Target, protein pyrBI from Eubacteriales (possibly a single domain of it): MRRITSACLLQTMRFDNLNGENPEQELEIYCKKLDMKKAAYAIEEKTVQPGGALVVKIKRQYNQYKTDGYLE

Starting binder, a 117-residue nanobody (VHH): QLQLVESGGGLVQAGGSLRLSCTASGSTFVMGWFRQGPGKEREFVASILVAIGDIYYVDSVKGRFTISRDNAKNTLYLQMNSLKSEDTAVYYCAADTEDDDDFFTHWGKGTRVTVSS

Backbone model:
Amino acid sequence: MRRITSACLLQTMRFDNLNGENPEQELEIYCKKLDMKKAAYAIEEKTVQPGGALVVKIKRQYNQYKTDGYLE
Amino acid sequence: QLQLVESGGGLVQAGGSLRLSCTASGSTFVMGWFRQGPGKEREFVASILVAIGDIYYVDSVKGRFTISRDNAKNTLYLQMNSLKSEDTAVYYCAADTEDDDDFFTHWGKGTRVTVSS
Repeated sequence: MRRITSACLLQTMRFDNLNGENPEQELEIYCKKLDMKKAAYAIEEKTVQPGGALVVKIKRQYNQYKTDGYLE
Repeated sequence: QLQLVESGGGLVQAGGSLRLSCTASGSTFVMGWFRQGPGKEREFVASILVAIGDIYYVDSVKGRFTISRDNAKNTLYLQMNSLKSEDTAVYYCAADTEDDDDFFTHWGKGTRVTVSS
């Protein structure tokens, strides 16, 4: 019997702007990975830090659970 | 466990060319090349999204390096042209899978490239 009928995951992630890394490209790649898994997501906040690092708050589908509007 | 084996490193004159190879033992989402020069931190060089085909380069190698892949052999290549002494480094193949939540979770042992003047 499954008790959890809907869920989402809230993540805060930092992409550093160091050593040839490009935070905007890395976020793009991360989202493409979610697309490949057919995981729904919504970007809540995206903040450029001093020095060019990127902090991203994202809601995403967790473990194929129904999202019930949580991503809006 | 995903295994990555690099080859193709060696000694080459400045202005010359070299082709690196990396064979993966299983399916990958992103494959790429990093390098670490003497006394330096490891830096990103190039990557490819295997199924999609999107390609990314660090600015310092654009126009000189070309990343490509042979799907049948599950092998990633880095064609390095117009080599400079600054390109001297150990070059690492790195990859991740669709199931990994992070990037470049698996690493090869590296192959050394030395560019002489």

The site centred on a helical stretch of the target, where hydrophobic I29, Y30 and M36 lay among polar Q25, acidic E26 and E28, and basic K32, K33 and K37. It also took in the target's loop residues N19 to E21 and R60 on a strand. Numbering is sequential along each chain and follows no antibody scheme.

In the starting design, binder F29 in CDR1 and binder L49, I52, D54 and Y56 in and beside CDR2 lay against the helical surface. An acidic CDR3 faced target K33, K37 and R60, while framework residues, including binder F44, met the target loop. Each round applied a substitution to the running best, the highest-ranked design up to that point. All structures and outcomes came from computation, and none from measurement.

## Round 1: T97->R

Binder T97, in CDR3, formed a backbone hydrogen bond with target K33. When it was replaced by arginine, the design ranked about the same, and the starting sequence remained the running best. R97 made the same bond, which suggests that the main chain mattered more here than the side chain.

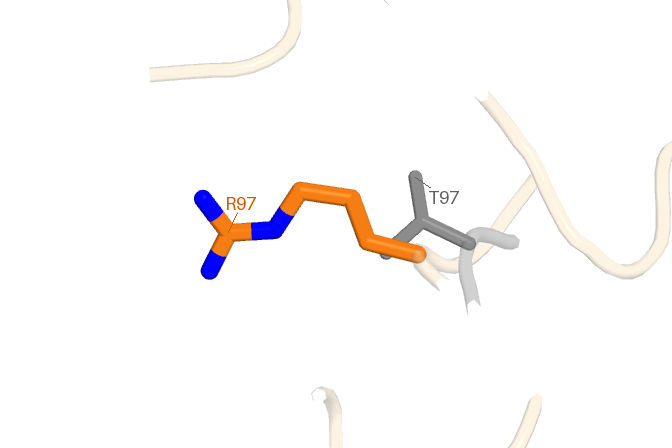
Binder T97->R, with no target residue near enough to draw; close-ups show the old side chain in gray, the new one in orange and target residues in blue. In every panel, a dashed line is a polar contact in that particular model; the text goes by what most predictions agree on, which may be fewer bonds.

## Round 2: Y56->N

Binder Y56, at the edge of CDR2, rested against target Q25 and I29 and hydrogen-bonded to K32. With asparagine in its place the design ranked worse, so tyrosine stayed. N56 could not be placed reliably, leaving its contacts unknown. A small amide probably could not cover the helix as the aromatic ring had.

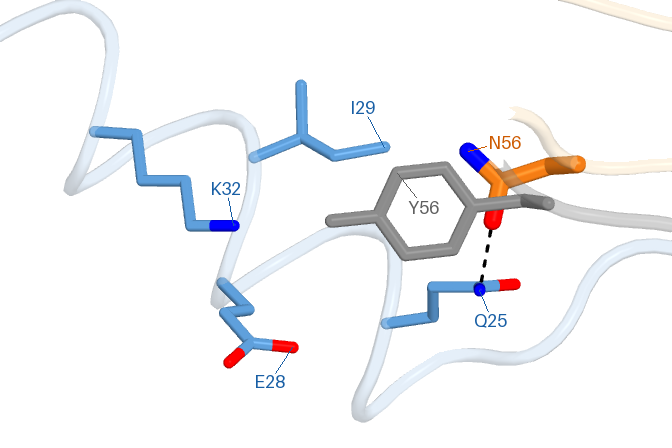
Binder Y56->N with target Q25, E28, I29 and K32.

## Round 3: L49->W

Tryptophan replaced binder L49, a CDR2 residue that lay against target I29 and K32. The predicted effect was negative, and the substitution was dropped. The position of W49 was uncertain, but its bulky indole may have needed more room than the space beside the helix offered.

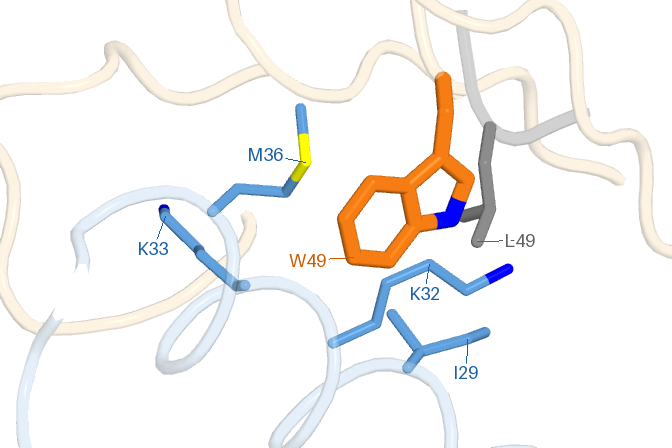
Binder L49->W with target I29, K32, K33 and M36.

## Round 4: L49->I

The same binder leucine, in contact with target I29 and K32, was next changed to isoleucine. This design ranked higher and became the running best. I49 touched only target I29, and binder I52 lost its contact with target M36, so the contacts did not explain the gain. One possibility is that a β-branched side chain of unchanged size suited the local backbone better.

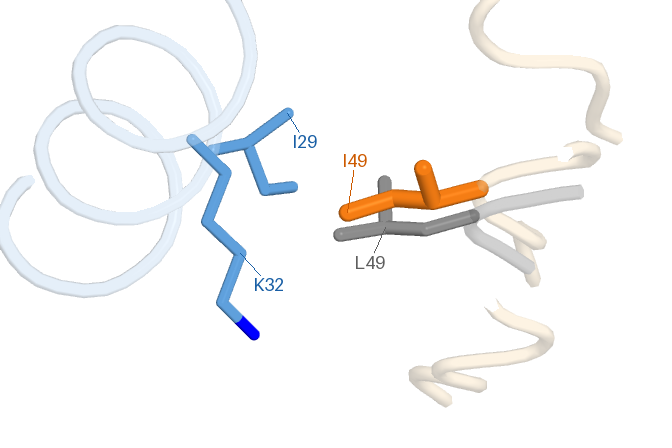
Binder L49->I beside target I29 and K32.

## Round 5: F104->Y

Binder F104, late in CDR3, had no consistent contact with the target and was changed to tyrosine. The predicted effect was neutral, and phenylalanine was retained. Y104 did not engage the target either, so the added hydroxyl apparently found no partner there.

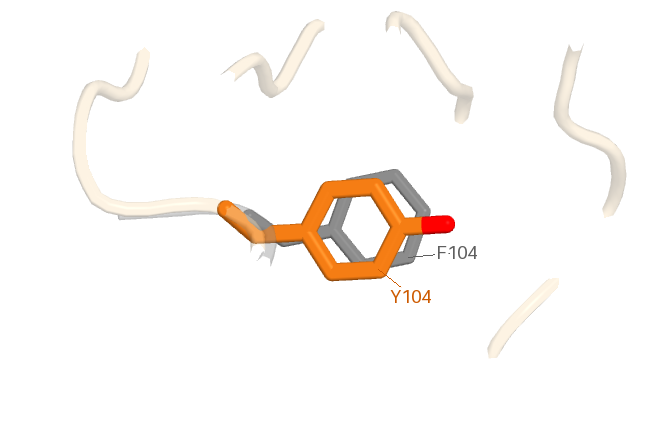
Binder F104->Y, with no target residue close enough to be shown.

## Round 6: D54->P

Proline was substituted for binder D54, which formed a salt bridge from CDR2 to target K32. The modelled interaction got weaker, and the change was discarded.

P54 only grazed target K32. Binder Y56 switched its hydrogen bond from target K32 to E28, binder A51 lost contact with target M36, and binder T97 lost its backbone bond to target K33. Removal of the charge pair was the likely cost, perhaps compounded by proline's constraint on the backbone.

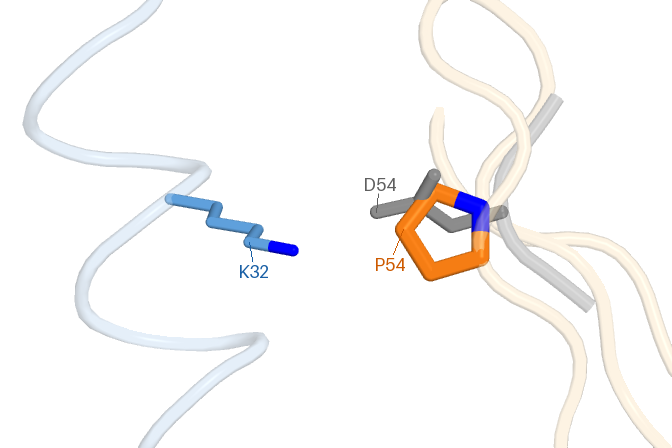
Binder D54->P beside target K32.

## Round 7: E98->D

Binder E98, in CDR3, made a backbone hydrogen bond to target K37. Shortening it to aspartate left the ranking essentially unchanged, and the substitution was not carried forward. D98 preserved both the bond and the negative charge, so the length of the acid seemed to matter little.

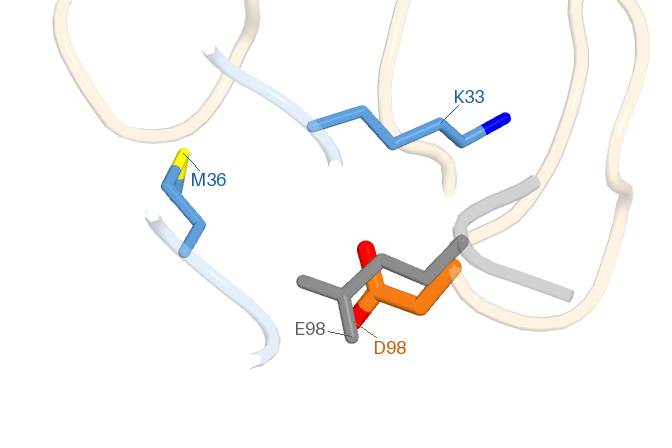
Binder E98->D with target K33 and M36.

## Round 8: D54->N

Binder D54, the salt-bridge partner of target K32, was changed to asparagine. This was expected to hurt, and aspartate was kept. N54 made only marginal contact with target E28 and K32, and binder Y56 lost its hydrogen bond to that lysine. Because asparagine has nearly the shape of aspartate but is neutral, the result pointed to charge as the useful property.

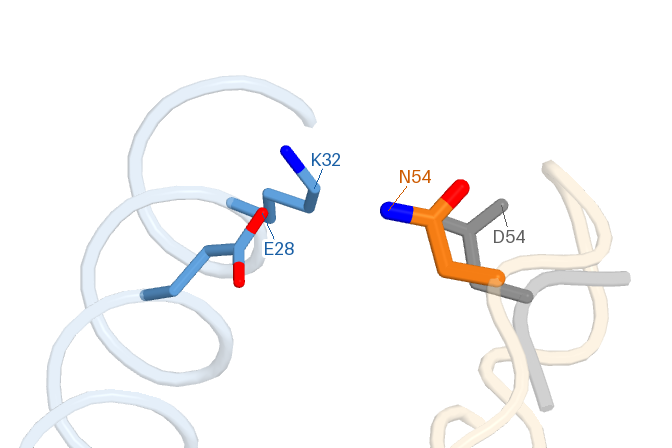
Binder D54->N with target E28 and K32.

## Round 9: Y56->W

Tryptophan took the place of binder Y56, which contacted target Q25 and I29 and hydrogen-bonded to K32. The design ranked lower and was set aside. W56 still covered target Q25 and I29 but made no bond to K32, and binder A51 no longer reached target M36. Aromatic character alone appeared insufficient; tyrosine's size and hydroxyl may together have fitted this surface better.

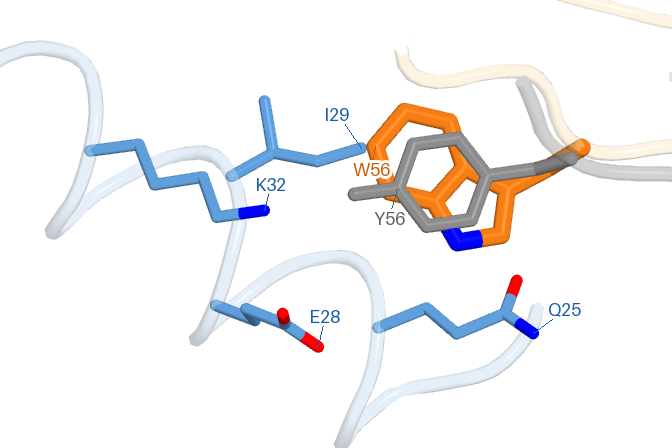
Binder Y56->W with target Q25, E28, I29 and K32.

## Round 10: Y56->T

Binder Y56, with its contacts to target Q25, I29 and K32, was then replaced by threonine. The design ranked far worse, and tyrosine again stayed. The model gave no dependable placement for T56. Although threonine also carries a hydroxyl, it was probably too short to reproduce either the reach or the flat surface of tyrosine.

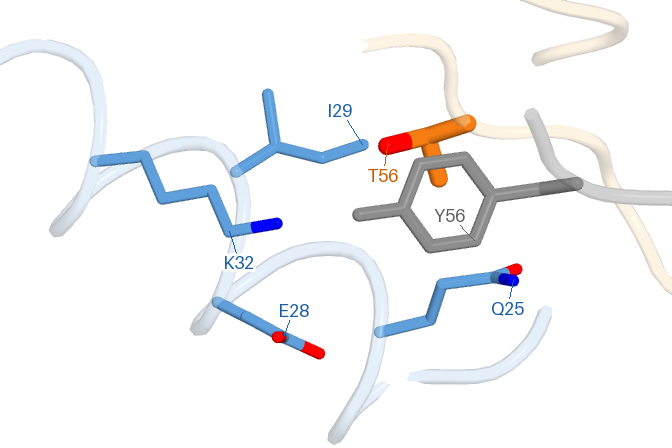
Binder Y56->T with target Q25, E28, I29 and K32.

## Round 11: D101->E

Binder D101, in CDR3, formed a salt bridge with target R60 and was lengthened to glutamate. The modelled interaction was about as strong as before, so the running best did not change. E101 kept the bridge, and binder E98 gained a contact with target K37. Either acid seemed able to pair with the long, flexible arginine.

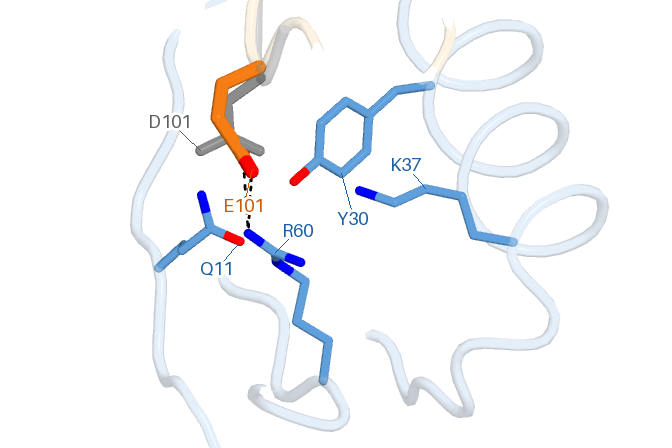
Binder D101->E with target Q11, Y30, K37 and R60.

## Round 12: D102->Y

Tyrosine was introduced at binder D102, a CDR3 residue that only brushed target K33 in the running best. The predicted effect was negative, and the change was not kept. Y102 made a backbone hydrogen bond to target K33, so the contacts did not account for the decline. Losing an acid near a basic patch, or crowding the loop with a ring, could have contributed.

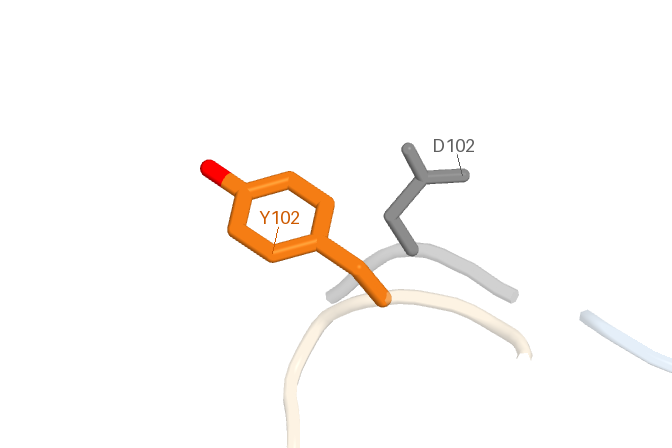
Binder D102->Y, with no target residue within drawing range.

## Round 13: D100->S

Binder D100 was another CDR3 residue with a backbone hydrogen bond to target K33. Serine at this position was expected neither to help nor to hurt, and it was not adopted. S100 retained the bond, suggesting that this particular negative charge was dispensable.

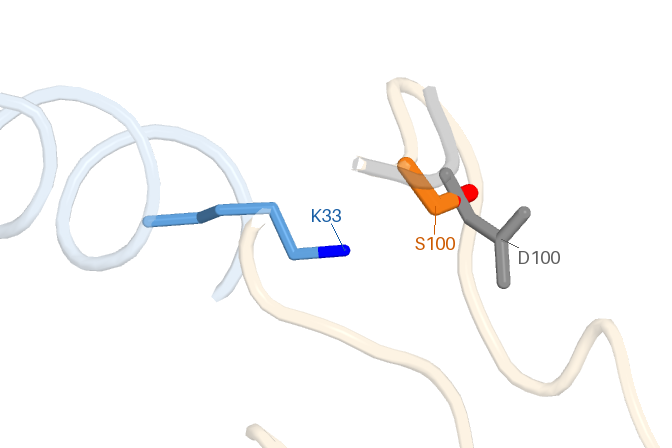
Binder D100->S beside target K33.

## Round 14: E98->L

Leucine replaced binder E98, whose link to the target was a backbone hydrogen bond with K37. The modelled interaction got stronger, and the running best now carried L49->I + E98->L.

L98 settled against target M36 and K37. Binder F29 gained contact with target I29 and binder I52 regained target M36, although binder Y56 lost its hydrogen bond to target K32. Leucine probably matched the methionine and the aliphatic stem of target K37 better than either acid had, and the neighbouring contacts may have added to the benefit.

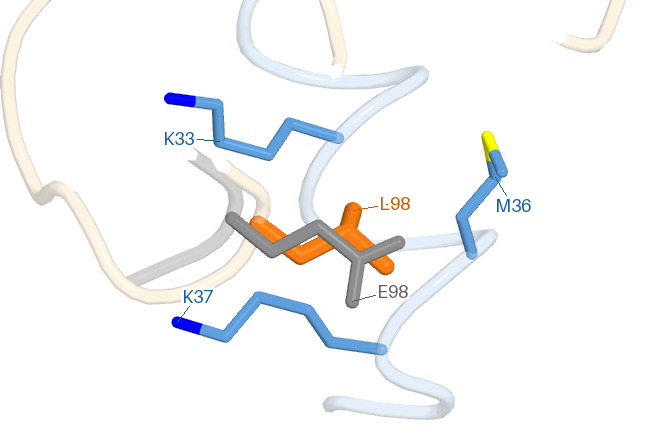
Binder E98->L with target K33, M36 and K37.

## Round 15: D54->G

Binder D54, which paired with target K32 but also lay near the like-charged target E28, was changed to glycine. The variant ranked lower than the running best and was dropped.

G54 had no lasting contact with the target. Binder F29 and I52 lost their contacts with target I29 and M36, respectively, while binder L98 gained one with target K33. As with proline and asparagine, losing the salt bridge apparently outweighed any relief from repulsion.

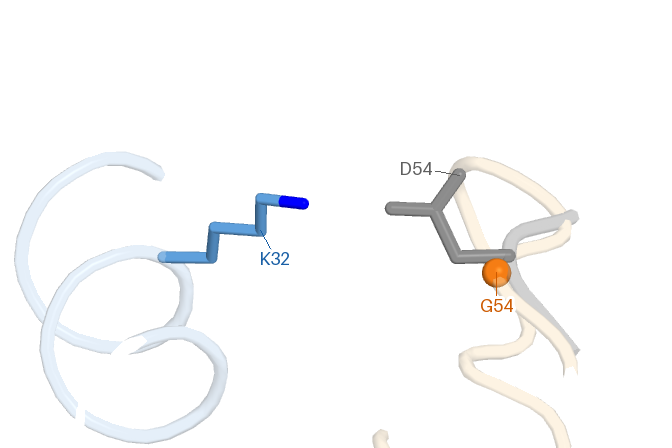
Binder D54->G beside target K32.

## Round 16: F103->L

Binder F103, in CDR3, sat against target E26, I29 and Y30 and was replaced by leucine. The predicted effect was positive, and the substitution joined the running best. L103 touched the same target residues, so the gain could not be traced to a new partner. The smaller aliphatic side chain may have fitted this patch more comfortably than a rigid ring.

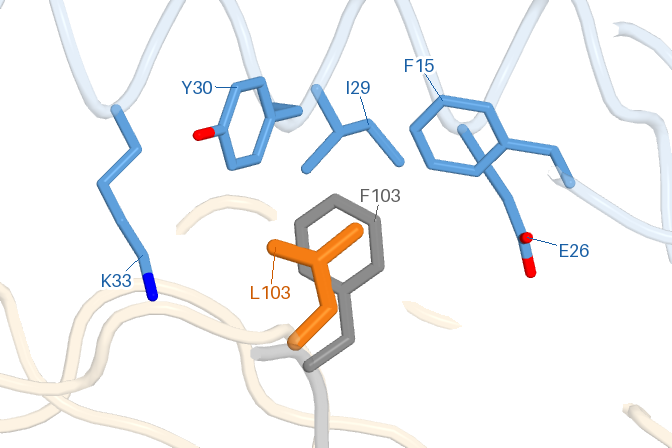
Binder F103->L with target F15, E26, I29, Y30 and K33.

## Round 17: I55->T

Threonine was substituted for binder I55, a CDR2 residue without a stable target contact. The ranking hardly moved, and isoleucine was retained. T55 likewise stayed out of the interface. Binder Y56 recovered its hydrogen bond to target K32 without evident benefit, suggesting that this bond alone was not decisive.

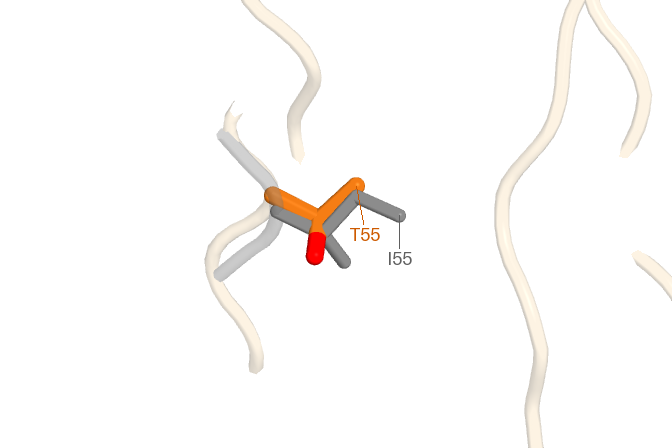
Binder I55->T, with no target residue near enough to appear.

## Round 18: D100->E

Binder D100, joined to target K33 by a backbone hydrogen bond, was changed to glutamate. The predicted effect was neutral, leaving the running best as it was. E100 kept the bond, while binder D101 gained a salt bridge to target K37 and binder L98 lost its backbone bond to that lysine. Together with the serine variant, this suggested a mainly backbone role for position 100.

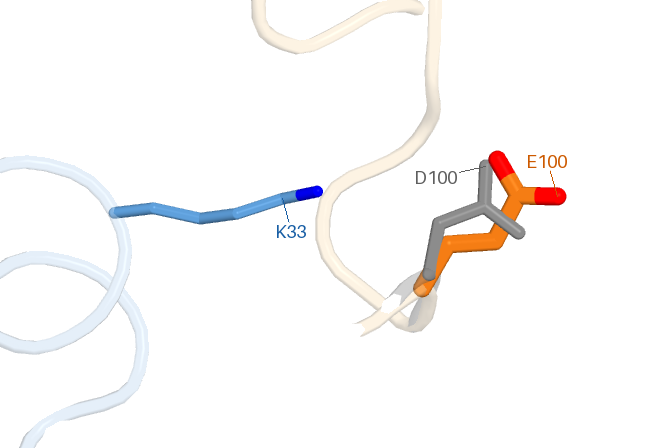
Binder D100->E beside target K33.

## Round 19: I52->N

Binder I52, in CDR2, leaned on target K32 and M36 and was replaced by asparagine. The design ranked about level with the running best and was not taken forward. N52 made only glancing contact with target K32, and binder L98 lost touch with target M36. The lost contacts did not explain the unchanged ranking, a reminder that not every modelled contact need contribute much.

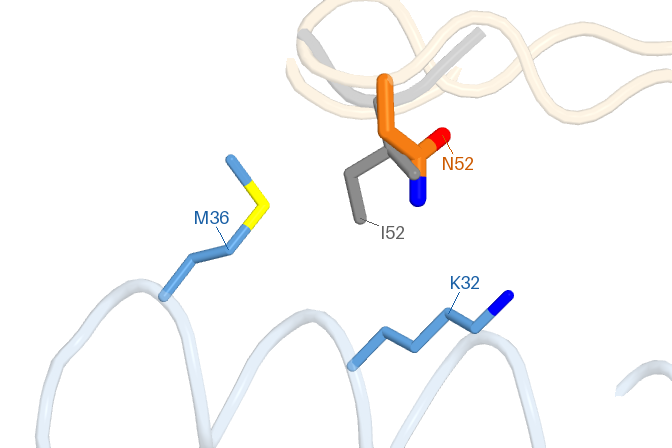
Binder I52->N with target K32 and M36.

## Final design and target preferences

The best design overall carried L49->I + E98->L + F103->L. It ranked far better than the starting nanobody, and its interface was predicted with moderate confidence.

Final sequence: QLQLVESGGGLVQAGGSLRLSCTASGSTFVMGWFRQGPGKEREFVASIIVAIGDIYYVDSVKGRFTISRDNAKNTLYLQMNSLKSEDTAVYYCAADTLDDDDLFTHWGKGTRVTVSS

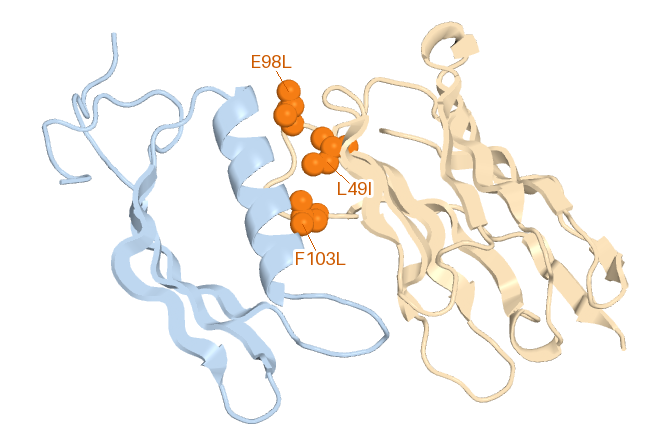
The whole final complex, with the target in pale blue, the binder in pale orange and the side chains that differ from the start as orange spheres.

The predictions favored medium-sized aliphatic side chains against the target helix: isoleucine at binder position 49 for target I29 and K32, leucine at binder 98 for target M36 and K37, and leucine at binder 103 for target E26, I29 and Y30. They also favored keeping binder D54 paired with target K32 and binder Y56 over target Q25 and I29, since every replacement tried at either position ranked lower.

In CDR3, either acid served at binder 101 opposite target R60. Binder 97 and 100 held target K33 through backbone bonds and tolerated the side chains tried, and the substitutions at binder 52, 55 and 104 made little difference. Binder F29 on the helix, D96 in its salt bridge with target K33, and F44 on the target loop were never varied, so their importance remained untested.

The changes to avoid, on these predictions, were removing the charge at binder 54, exchanging Y56 for a small polar residue or a larger ring, and introducing a bulky aromatic at binder 49 or 102. The favored binder combined compact hydrophobic side chains along the helix with acids placed to pair directly with the target's basic residues.